Target, a glutaredoxin domain-containing protein from a Clostridiales bacterium: MKINIEKAVDITNTCLCCNTIKEIEEKLKEYNEKNKTEYTLEIKCFLYTTNDCGICALAKNLIKSQNLKIQVIHAESDQQIEYLRENNVHSFPALEIKAGEKTEFITGSEAGAYIASNMSKFK

Starting nanobody, numbered sequentially along its chain: QVQLQESGGGLVQPGGSLRLSCAASGLVSSIAIMGWFRQAPGKEREFVAMITKKGDFTDYADSVKGRFTISRDNGKNTVYLQMDSLKPEDTAVYYCAALTAGSGFGLSANQDLSWGQGTQVTVSS

Predicted structure:
């Protein structure tokens, strides 16, 4: 059952400003085990890609073939590049994970590995 | 650092088969995914196949599904690409690639997978 970030921090007794999305998800997993529930955090995911990027190519094929709920964005406009720069993103691919207004990035080879190892999270 | 060495390329007739091998050495514990790309003359390098470290998941480009099979040796850091029903359009340099948990990215949008040197596959009558 998918829940928004506000409910997730409430039931896990965590703090939106004090915890990362990953930390909140870990606490939610602990809550589920203790309470025999199956809550998952509602997230929106974006993969920013660029030209001549083998990791991007691998990730894009995986997203397509496994029908993962990750929106692929070819980063080409000045607005897209400035957004990434403002979030201290300096390498491709960049995986953005948003929960409500909270956003976090995983970049480079770590982004590709994360997608491949956590595919169920994105289905 | 991961080093990749391909082998098994060669000349084969249409409809024939080849098996490519790629041995990984160095910091192999950092490898999350191994795979194959290919580059035909005058074309961009394209994805062919991938396999996860545990071997529990494989994926293929649409153009090779049903003809190519990626696999790995049990307990070794060697991956194989079995290529059956080969066609002239499969002619390319085949590159082994590894996705590693990695430092070294950040200055260039083109920083990428670890690559082997490539092995030539030619499908011609």
């Amino acid at each position: 059952m998918k829940i928004n970030i506000e409910k997730a921090v409430d039931i896990t007794n965590t703090c939106l400003c004090c915890n990362t999305i990953k930390e909140i998800e870990e606490k939610l997993k602990e809550y589920n085990e203790k309470n025999k529930t199956e809550y998952t955090l509602e997230i929106k995911c974006f993969l920013y890609t660029t030209n001549d990027c083998g990791i991007c190519a691998l990730a894009k094929n995986l997203i397509k073939s496994q029908n993962l709920k990750i929106q692929v964005i070819h980063a080409e406009s000045d607005q897209q590049i400035e957004y990434l720069r403002e979030n201290n993103v300096h390498s491709f691919p960049a995986l953005e994970i948003k929960a409500g207004e909270k956003t976090e990035f995983i970049t480079g080879s770590e982004a590709g590995a994360y997608i491949a190892s956590n595919m169920s999270k994105f289905k | 650092q991961v080093q990749l060495q391909e082998s098994g390329g060669g000349l084969v007739q249409p409809g024939g088969s080849l098996r490519l091998s790629c041995a990984a050495s160095g910091l192999v514990s950092s490898i999350a995914i191994m795979g194959w790309f290919r580059q035909a003359p005058g074309k961009e390098r394209e994805f062919v196949a991938m396999i996860t470290k545990k071997g529990d998941f494989t994926d293929y480009a649409d153009s090779v599904k049903g003809r190519f099979t990626i696999s790995r040796d049990n307990g070794k850091n060697t991956v194989y690409l079995q290529m059956d029903s080969l066609k002239p359009e499969d002619t390319a340099v085949y590159y082994c690639a590894a996705l590693t948990a990695g430092s070294g990215f950040g200055l260039s949008a083109n920083q990428d997978l670890s690559w082997g040197q490539g092995t030539q596959v030619t499908v011609s009558s």

All structures and binding outcomes here were computer predictions, not measurements.

## Round 1

The starting nanobody, the first template, received Leu99Ile/Phe105Trp/Gly106His/Leu113Trp in CDR3. Leu99 had packed against target Ile55, Ser109, Gly112 and Ala113, and Leu113 against target Gly54 and Ile55. Phe105 and Gly106 had no steady contacts.

Predicted affinity declined sharply from the template, and the variant could not be placed reliably. Both leucines had rested near target glycines, where a close fit may tolerate little change in shape.

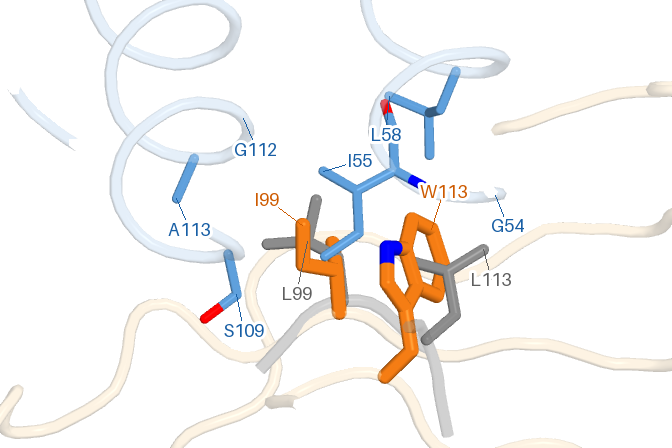
Leu99Ile/Leu113Trp overlaid on the earlier pose near target Gly54, Ile55 and Gly112, with old side chains gray, new ones orange and target residues blue. These views use one predicted model apiece and draw its polar contacts as dashes; the text goes by what most predictions agree on, which may be fewer bonds.

## Round 2

Phe57Thr/Leu99Ile/Asn110Ser altered Leu99 together with CDR2's Phe57, which had lain against target Leu62, Gln66 and Met119. Asn110 had no lasting partner.

The set amounted to a downgrade in predicted binding, with no dependable pose. Threonine offers less nonpolar surface than phenylalanine, and isoleucine branches closer to the backbone than leucine, so either could have disturbed packing.

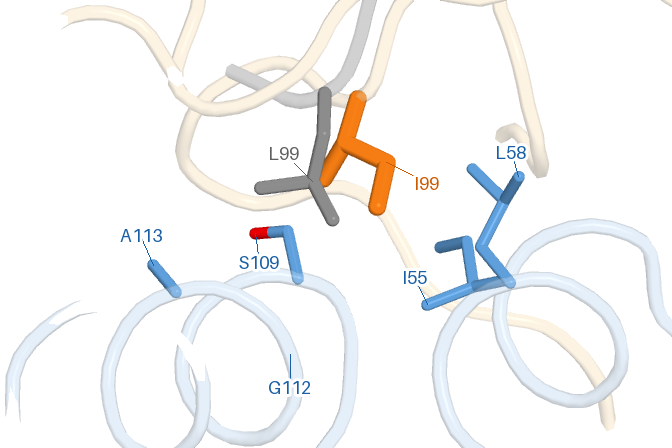
Leu99Ile beside target Ile55, Leu58, Ser109, Gly112 and Ala113.

## Round 3

Thr100Gln changed a CDR3 residue whose backbone had hydrogen-bonded to target Ser109.

When it was introduced, the modelled complex was tighter, and the variant became the template. Gln100 kept the backbone bond, while binder Ile33 lost contact with target Ala116. These contacts did not explain the gain.

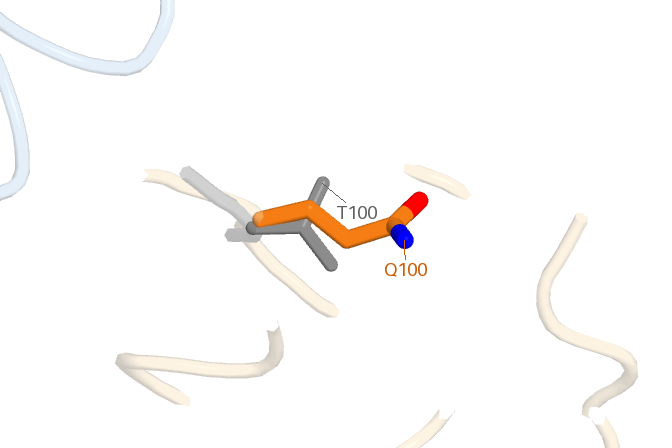
Thr100Gln, with no target residue near enough to be drawn.

## Round 4

Next came Asp59Gly/Leu99Met/Ala101Asn/Leu113Met. Asp59, in CDR2, had hydrogen-bonded to target Asn61 and Ser65 and touched Leu62. Ala101 had grazed target Ser109, Glu110 and Ala113, and both leucines had kept their original partners.

These edits brought a steep decline in predicted binding and left the pose uncertain. Glycine removed a polar side chain, and flexible methionines may have fitted less snugly than the leucines.

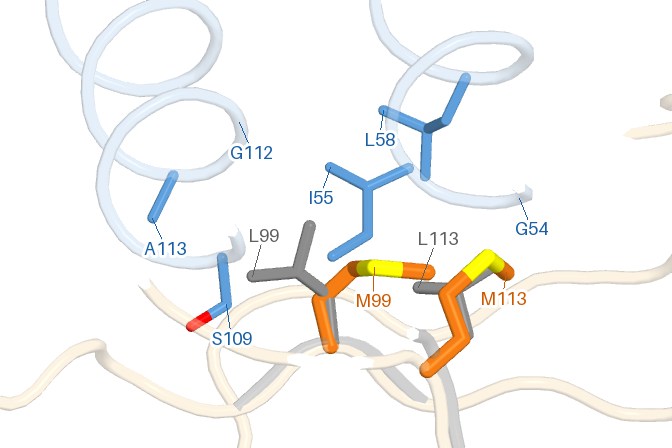
Leu99Met/Leu113Met overlaid on the earlier pose near target Gly54, Ile55, Ser109 and Gly112.

## Round 5

Asp59Tyr/Gln111Thr/Leu113His revisited Asp59's bonds to target Asn61 and Ser65 and Leu113's packing on target Gly54 and Ile55. Gln111 had only brushed target Ile55 and Ser109.

Computed affinity fell far below the template's, without a trustworthy pose. Tyrosine may have been too large for the aspartate's place, or histidine too polar for the leucine's.

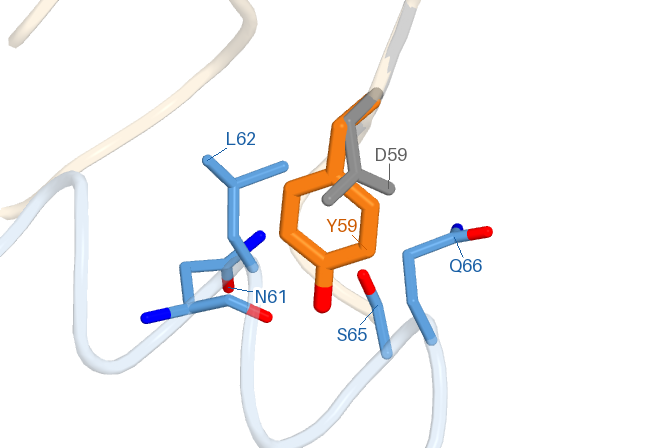
Asp59Tyr overlaid on the earlier pose near target Asn61, Leu62, Ser65 and Gln66.

## Round 6

Ala32Val/Ala101Ser/Phe105Tyr/Ala109Ser involved residues with little or no contact. CDR1's Ala32 had skimmed target Ala113, binder Ala101 and Ala109 had both grazed target Ser109, and Phe105 had no steady partner.

The combination was an upgrade to predicted binding and became the template. In a shifted pose, Tyr105 packed against target Thr50 and Cys53 and formed a backbone-to-backbone hydrogen bond with target Phe92. Binder Gly102 gained a backbone bond to target Ser109. Wider CDR3 contact may have helped, though no edit was isolated.

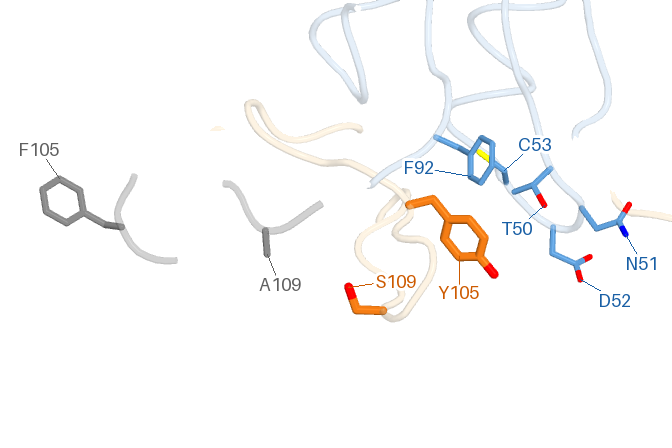
Phe105Tyr/Ala109Ser near target Thr50, Cys53 and Phe92, with the old binder overlaid on the new pose.

## Round 7

Gly102Tyr/Asn110Lys/Gln111Asn stayed within CDR3. Gly102's backbone had bonded to target Ser109, Asn110 had no stable contact, and Gln111 had brushed target Ile55.

With these edits, the modelled complex was about as tight as before, so the template stayed. The pose moved, giving backbone bonds from Tyr102 to target Glu110 and from Lys110 to target Ser109, while Asn111 hydrogen-bonded to target Ser91. Binder Asp59, Tyr60 and Ser103 lost hydrogen bonds, perhaps cancelling the gains.

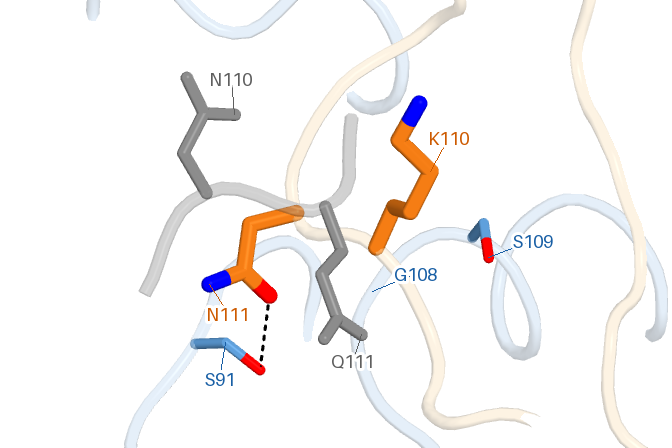
Asn110Lys/Gln111Asn near target Ser91, Gly108 and Ser109, with the old binder overlaid on the new pose.

## Round 8

Leu107Glu/Asn110Lys/Gln111Asn paired the same two edits with a different third. Leu107 had packed against target Ile81, His90 and Phe92, sharing a backbone bond with His90.

The result was an improvement in predicted binding, and a new template. The pose shifted and Glu107 had no steady partner, but Lys110 and Asn111 again bonded to target Ser109 and Ser91. Binder Phe57 and Leu99 regained target Gln66 and Gly112, respectively. Comparison with round 7 suggested that adding Glu107, retaining Gly102, or both made the difference, although the contacts did not show why.

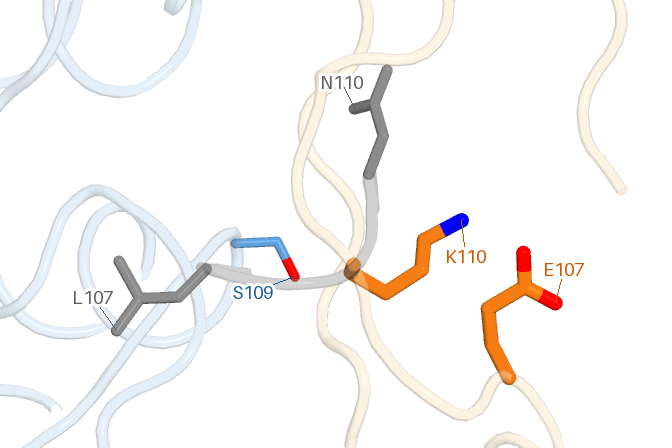
Leu107Glu/Asn110Lys near target Ser109, with the old binder overlaid on the new pose.

## Round 9

In Asp59Gly/Ser101Thr/Ser103Thr/Asp112Ser, Asp59 had bonded to target Asn61 and Ser65, and Ser101 to target Glu110. Ser103 had no steady contact, and Asp112 had grazed target Gly54 and Ile55.

Predicted affinity dropped far below the template's. Gly59 only brushed target Ser65, Thr101 target Ala113, and Ser112 target Ile55. Hydrogen bonds at binder positions 59, 100 and 101 disappeared, and their combined loss may have contributed.

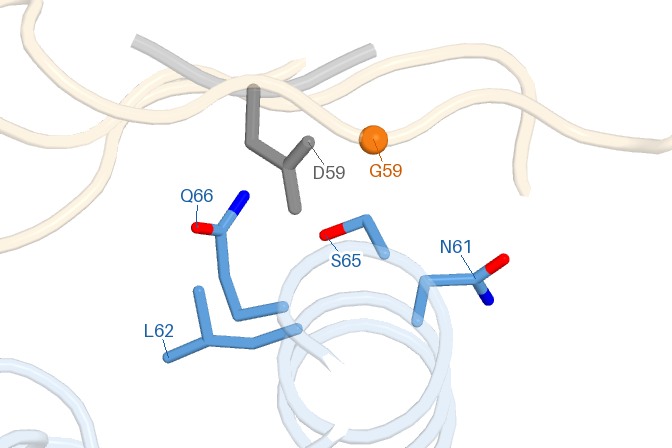
Asp59Gly beside target Asn61, Leu62, Ser65 and Gln66.

## Round 10

Met34Val/Lys53Ile/Phe57Ile changed CDR1 and CDR2. Only Phe57 had steady contacts, with target Leu62, Gln66 and Met119.

This set counted as an upgrade to expected binding and became the template. Val34 and Ile53 found no partners, while Ile57 retained target Gln66 and Met119. Binder Val32 gained packing on target Ala113, and Ile33 on target Leu58 and Ala116. Binder Asp59 lost its hydrogen bonds, so nonpolar packing may have mattered more. Unlike the threonine of round 2, isoleucine kept position 57 fully hydrophobic, though neither was tested alone.

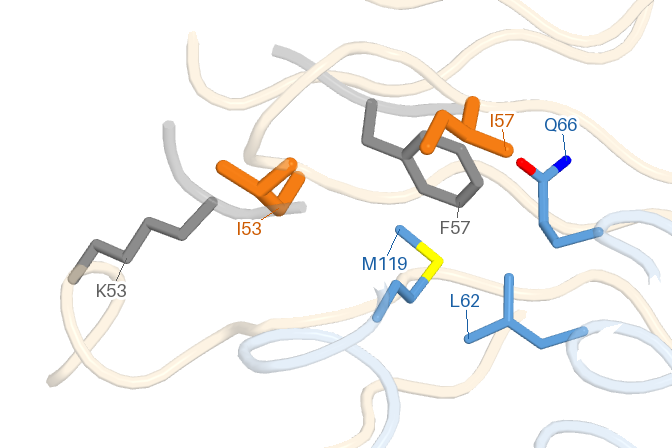
Lys53Ile/Phe57Ile with target Leu62, Gln66 and Met119.

## Round 11

Asp59Asn/Asp112Leu/Leu113Ser followed. Asp59 had rested against target Asn61 and Ser65, Asp112 had skimmed target Ile55, and Leu113 had covered target Gly54, Ile55 and Leu58.

When these were introduced, the predicted complex was weaker. Asn59 kept only target Ser65, and Leu112 found no partner. In a shifted pose, Ser113 hydrogen-bonded to the backbone of target Asp52, and binder Arg45 formed a salt bridge with that aspartate. These polar gains apparently could not replace the lost packing.

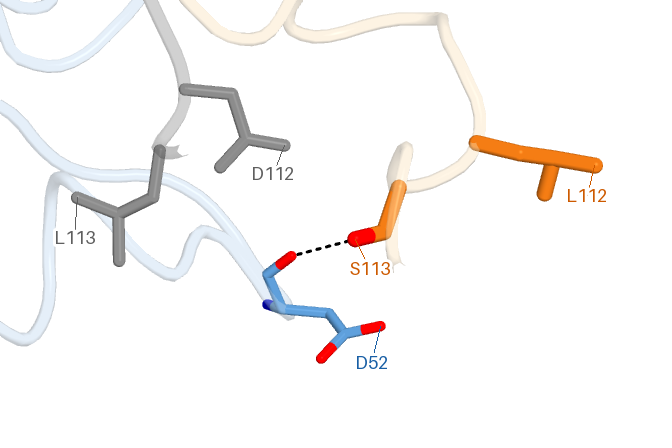
Asp112Leu/Leu113Ser near target Asp52, with the old binder overlaid on the new pose.

## Round 12

Val32Pro/Leu99Ile/Asp112Gln altered Val32's contact with target Ala113, Leu99's with target Ile55, Ser109 and Gly112, and Asp112's light touch on target Ile55.

The edits produced a large decline in computed binding, and no reliable pose emerged. Proline may have distorted CDR1, but Leu99Ile had also featured in two earlier declines, making its shape another suspect.

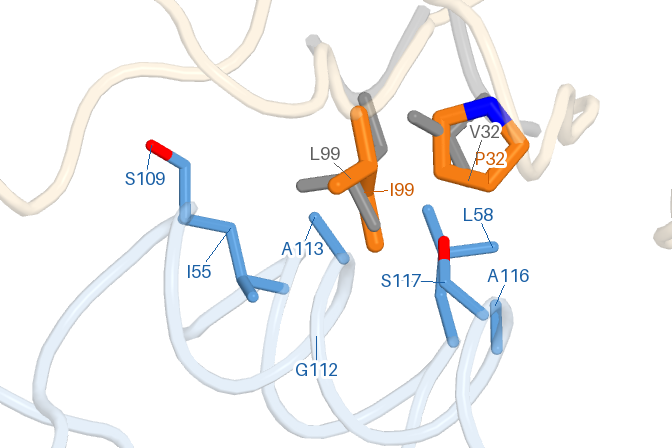
Val32Pro/Leu99Ile near target Ile55, Ser109, Gly112 and Ala113.

## Round 13

Asn111Ser changed a residue that by then only brushed target Ile55, Ser91 and Gly108.

Predicted affinity showed no real departure from the template, which was retained. Ser111 grazed target Ile55, Ser91 and Phe92, while binder Ser109 gained a bond to the backbone of target Thr107 and touched target Glu110. Position 111 seemed peripheral enough to accept either small polar side chain.

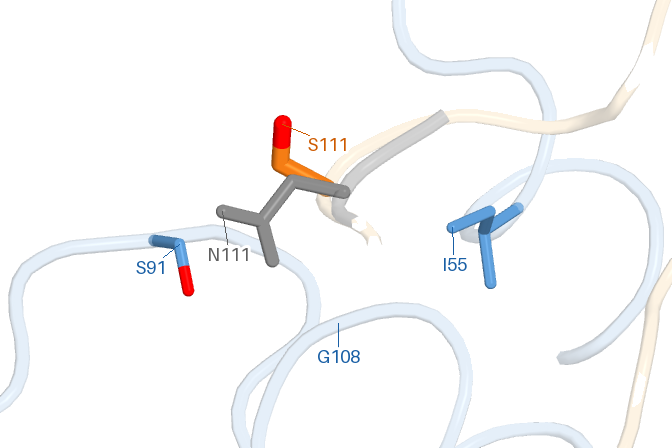
Asn111Ser beside target Ile55, Ser91 and Gly108.

## Round 14

Ile33Leu/Gly35Pro/Asp59Asn/Leu99Ile spanned all three CDRs. Ile33 had packed on target Leu58 and Ala116, and Gly35 had skimmed that leucine. Asp59 had touched target Asn61 and Ser65, and Leu99 target Ile55, Ser109 and Gly112.

Together they were a major downgrade to predicted binding. The pose shifted, with Leu33, Pro35 and Ile99 all against target Leu58. Asn59 bonded to target Ser65, but Leu33 lacked target Ala116, and Ile99 exchanged target Ile55 and Gly112 for Leu58 and Ala113. Crowding around target Leu58 may have displaced the binder.

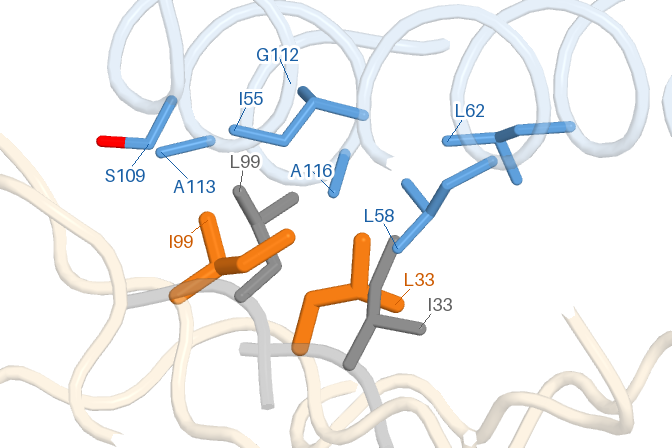
Ile33Leu/Leu99Ile near target Ile55, Leu58, Gly112 and Ala116.

## Round 15

Ile33Tyr/Ser101Arg/Leu113Phe enlarged three side chains. Ile33 had contacted target Leu58 and Ala116, Ser101 had grazed target Ala113, and Leu113 had lain on target Gly54, Ile55 and Leu58.

With these in place, the modelled complex was much weaker and its pose unresolved. The aromatic rings may have fitted poorly where branched aliphatic side chains had sat.

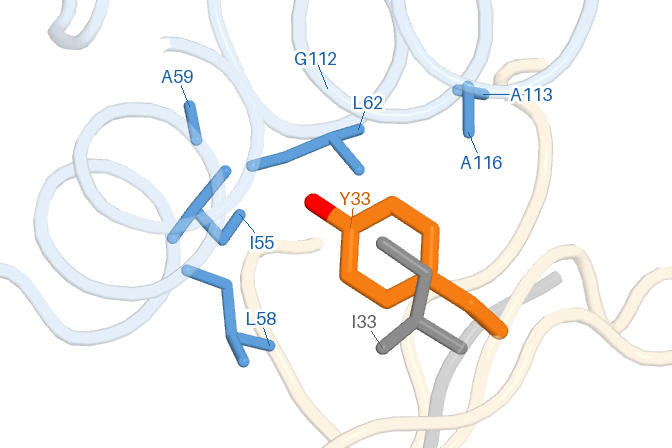
Ile33Tyr beside target Leu58, Leu62, Ala113 and Ala116.

## What the predictions favored

The best design was the round 10 template, which carried the edits of rounds 3, 6, 8 and 10. It had a confidently modelled interface and far better predicted binding than the start.

Final sequence: QVQLQESGGGLVQPGGSLRLSCAASGLVSSIVIVGWFRQAPGKEREFVAMITIKGDITDYADSVKGRFTISRDNGKNTVYLQMDSLKPEDTAVYYCAALQSGSGYGESSKNDLSWGQGTQVTVSS

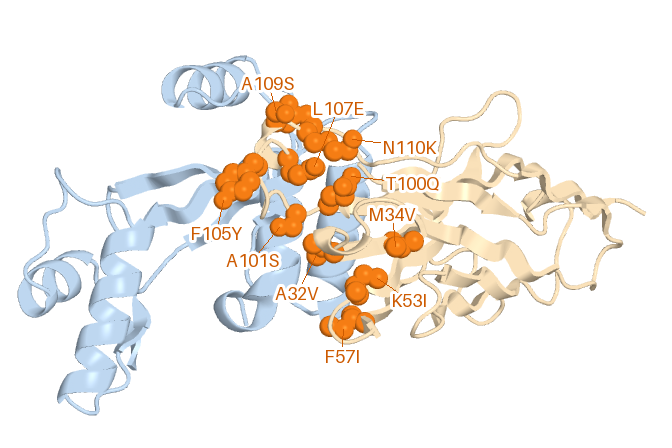
The whole final complex, with the target pale blue, the binder pale orange and side chains that differ from the start as orange spheres.

The predictions favored close nonpolar packing on the target's helices. Binder Leu99 covered target Ile55, Ser109 and Gly112, and Leu113 covered target Gly54, Ile55 and Leu58. Binder Ile33 and Met50, with framework Phe37 and Phe47, also gathered on target Leu58. Farther out, binder Val32 met target Ala113, and hydrophobic Ile57 met target Gln66 and Met119.

Among polar contacts, the predictions favored keeping binder Asp59 against target Asn61 and Ser65, even without hydrogen bonds. Binder Lys110 reached target Ser109 through its backbone, and position 111 accepted asparagine or serine. Binder Glu44 remained near target Asp52, a possible repulsion that went untested.

Every variant replacing binder Ile33, Asp59, Leu99 or Leu113 lost predicted binding, though always with other edits present. The predictions thus favored varying the periphery while preserving those side chains, avoiding aromatic bulk at 33, 59 and 113, polar residues at 113, and even the seemingly mild isoleucine at 99.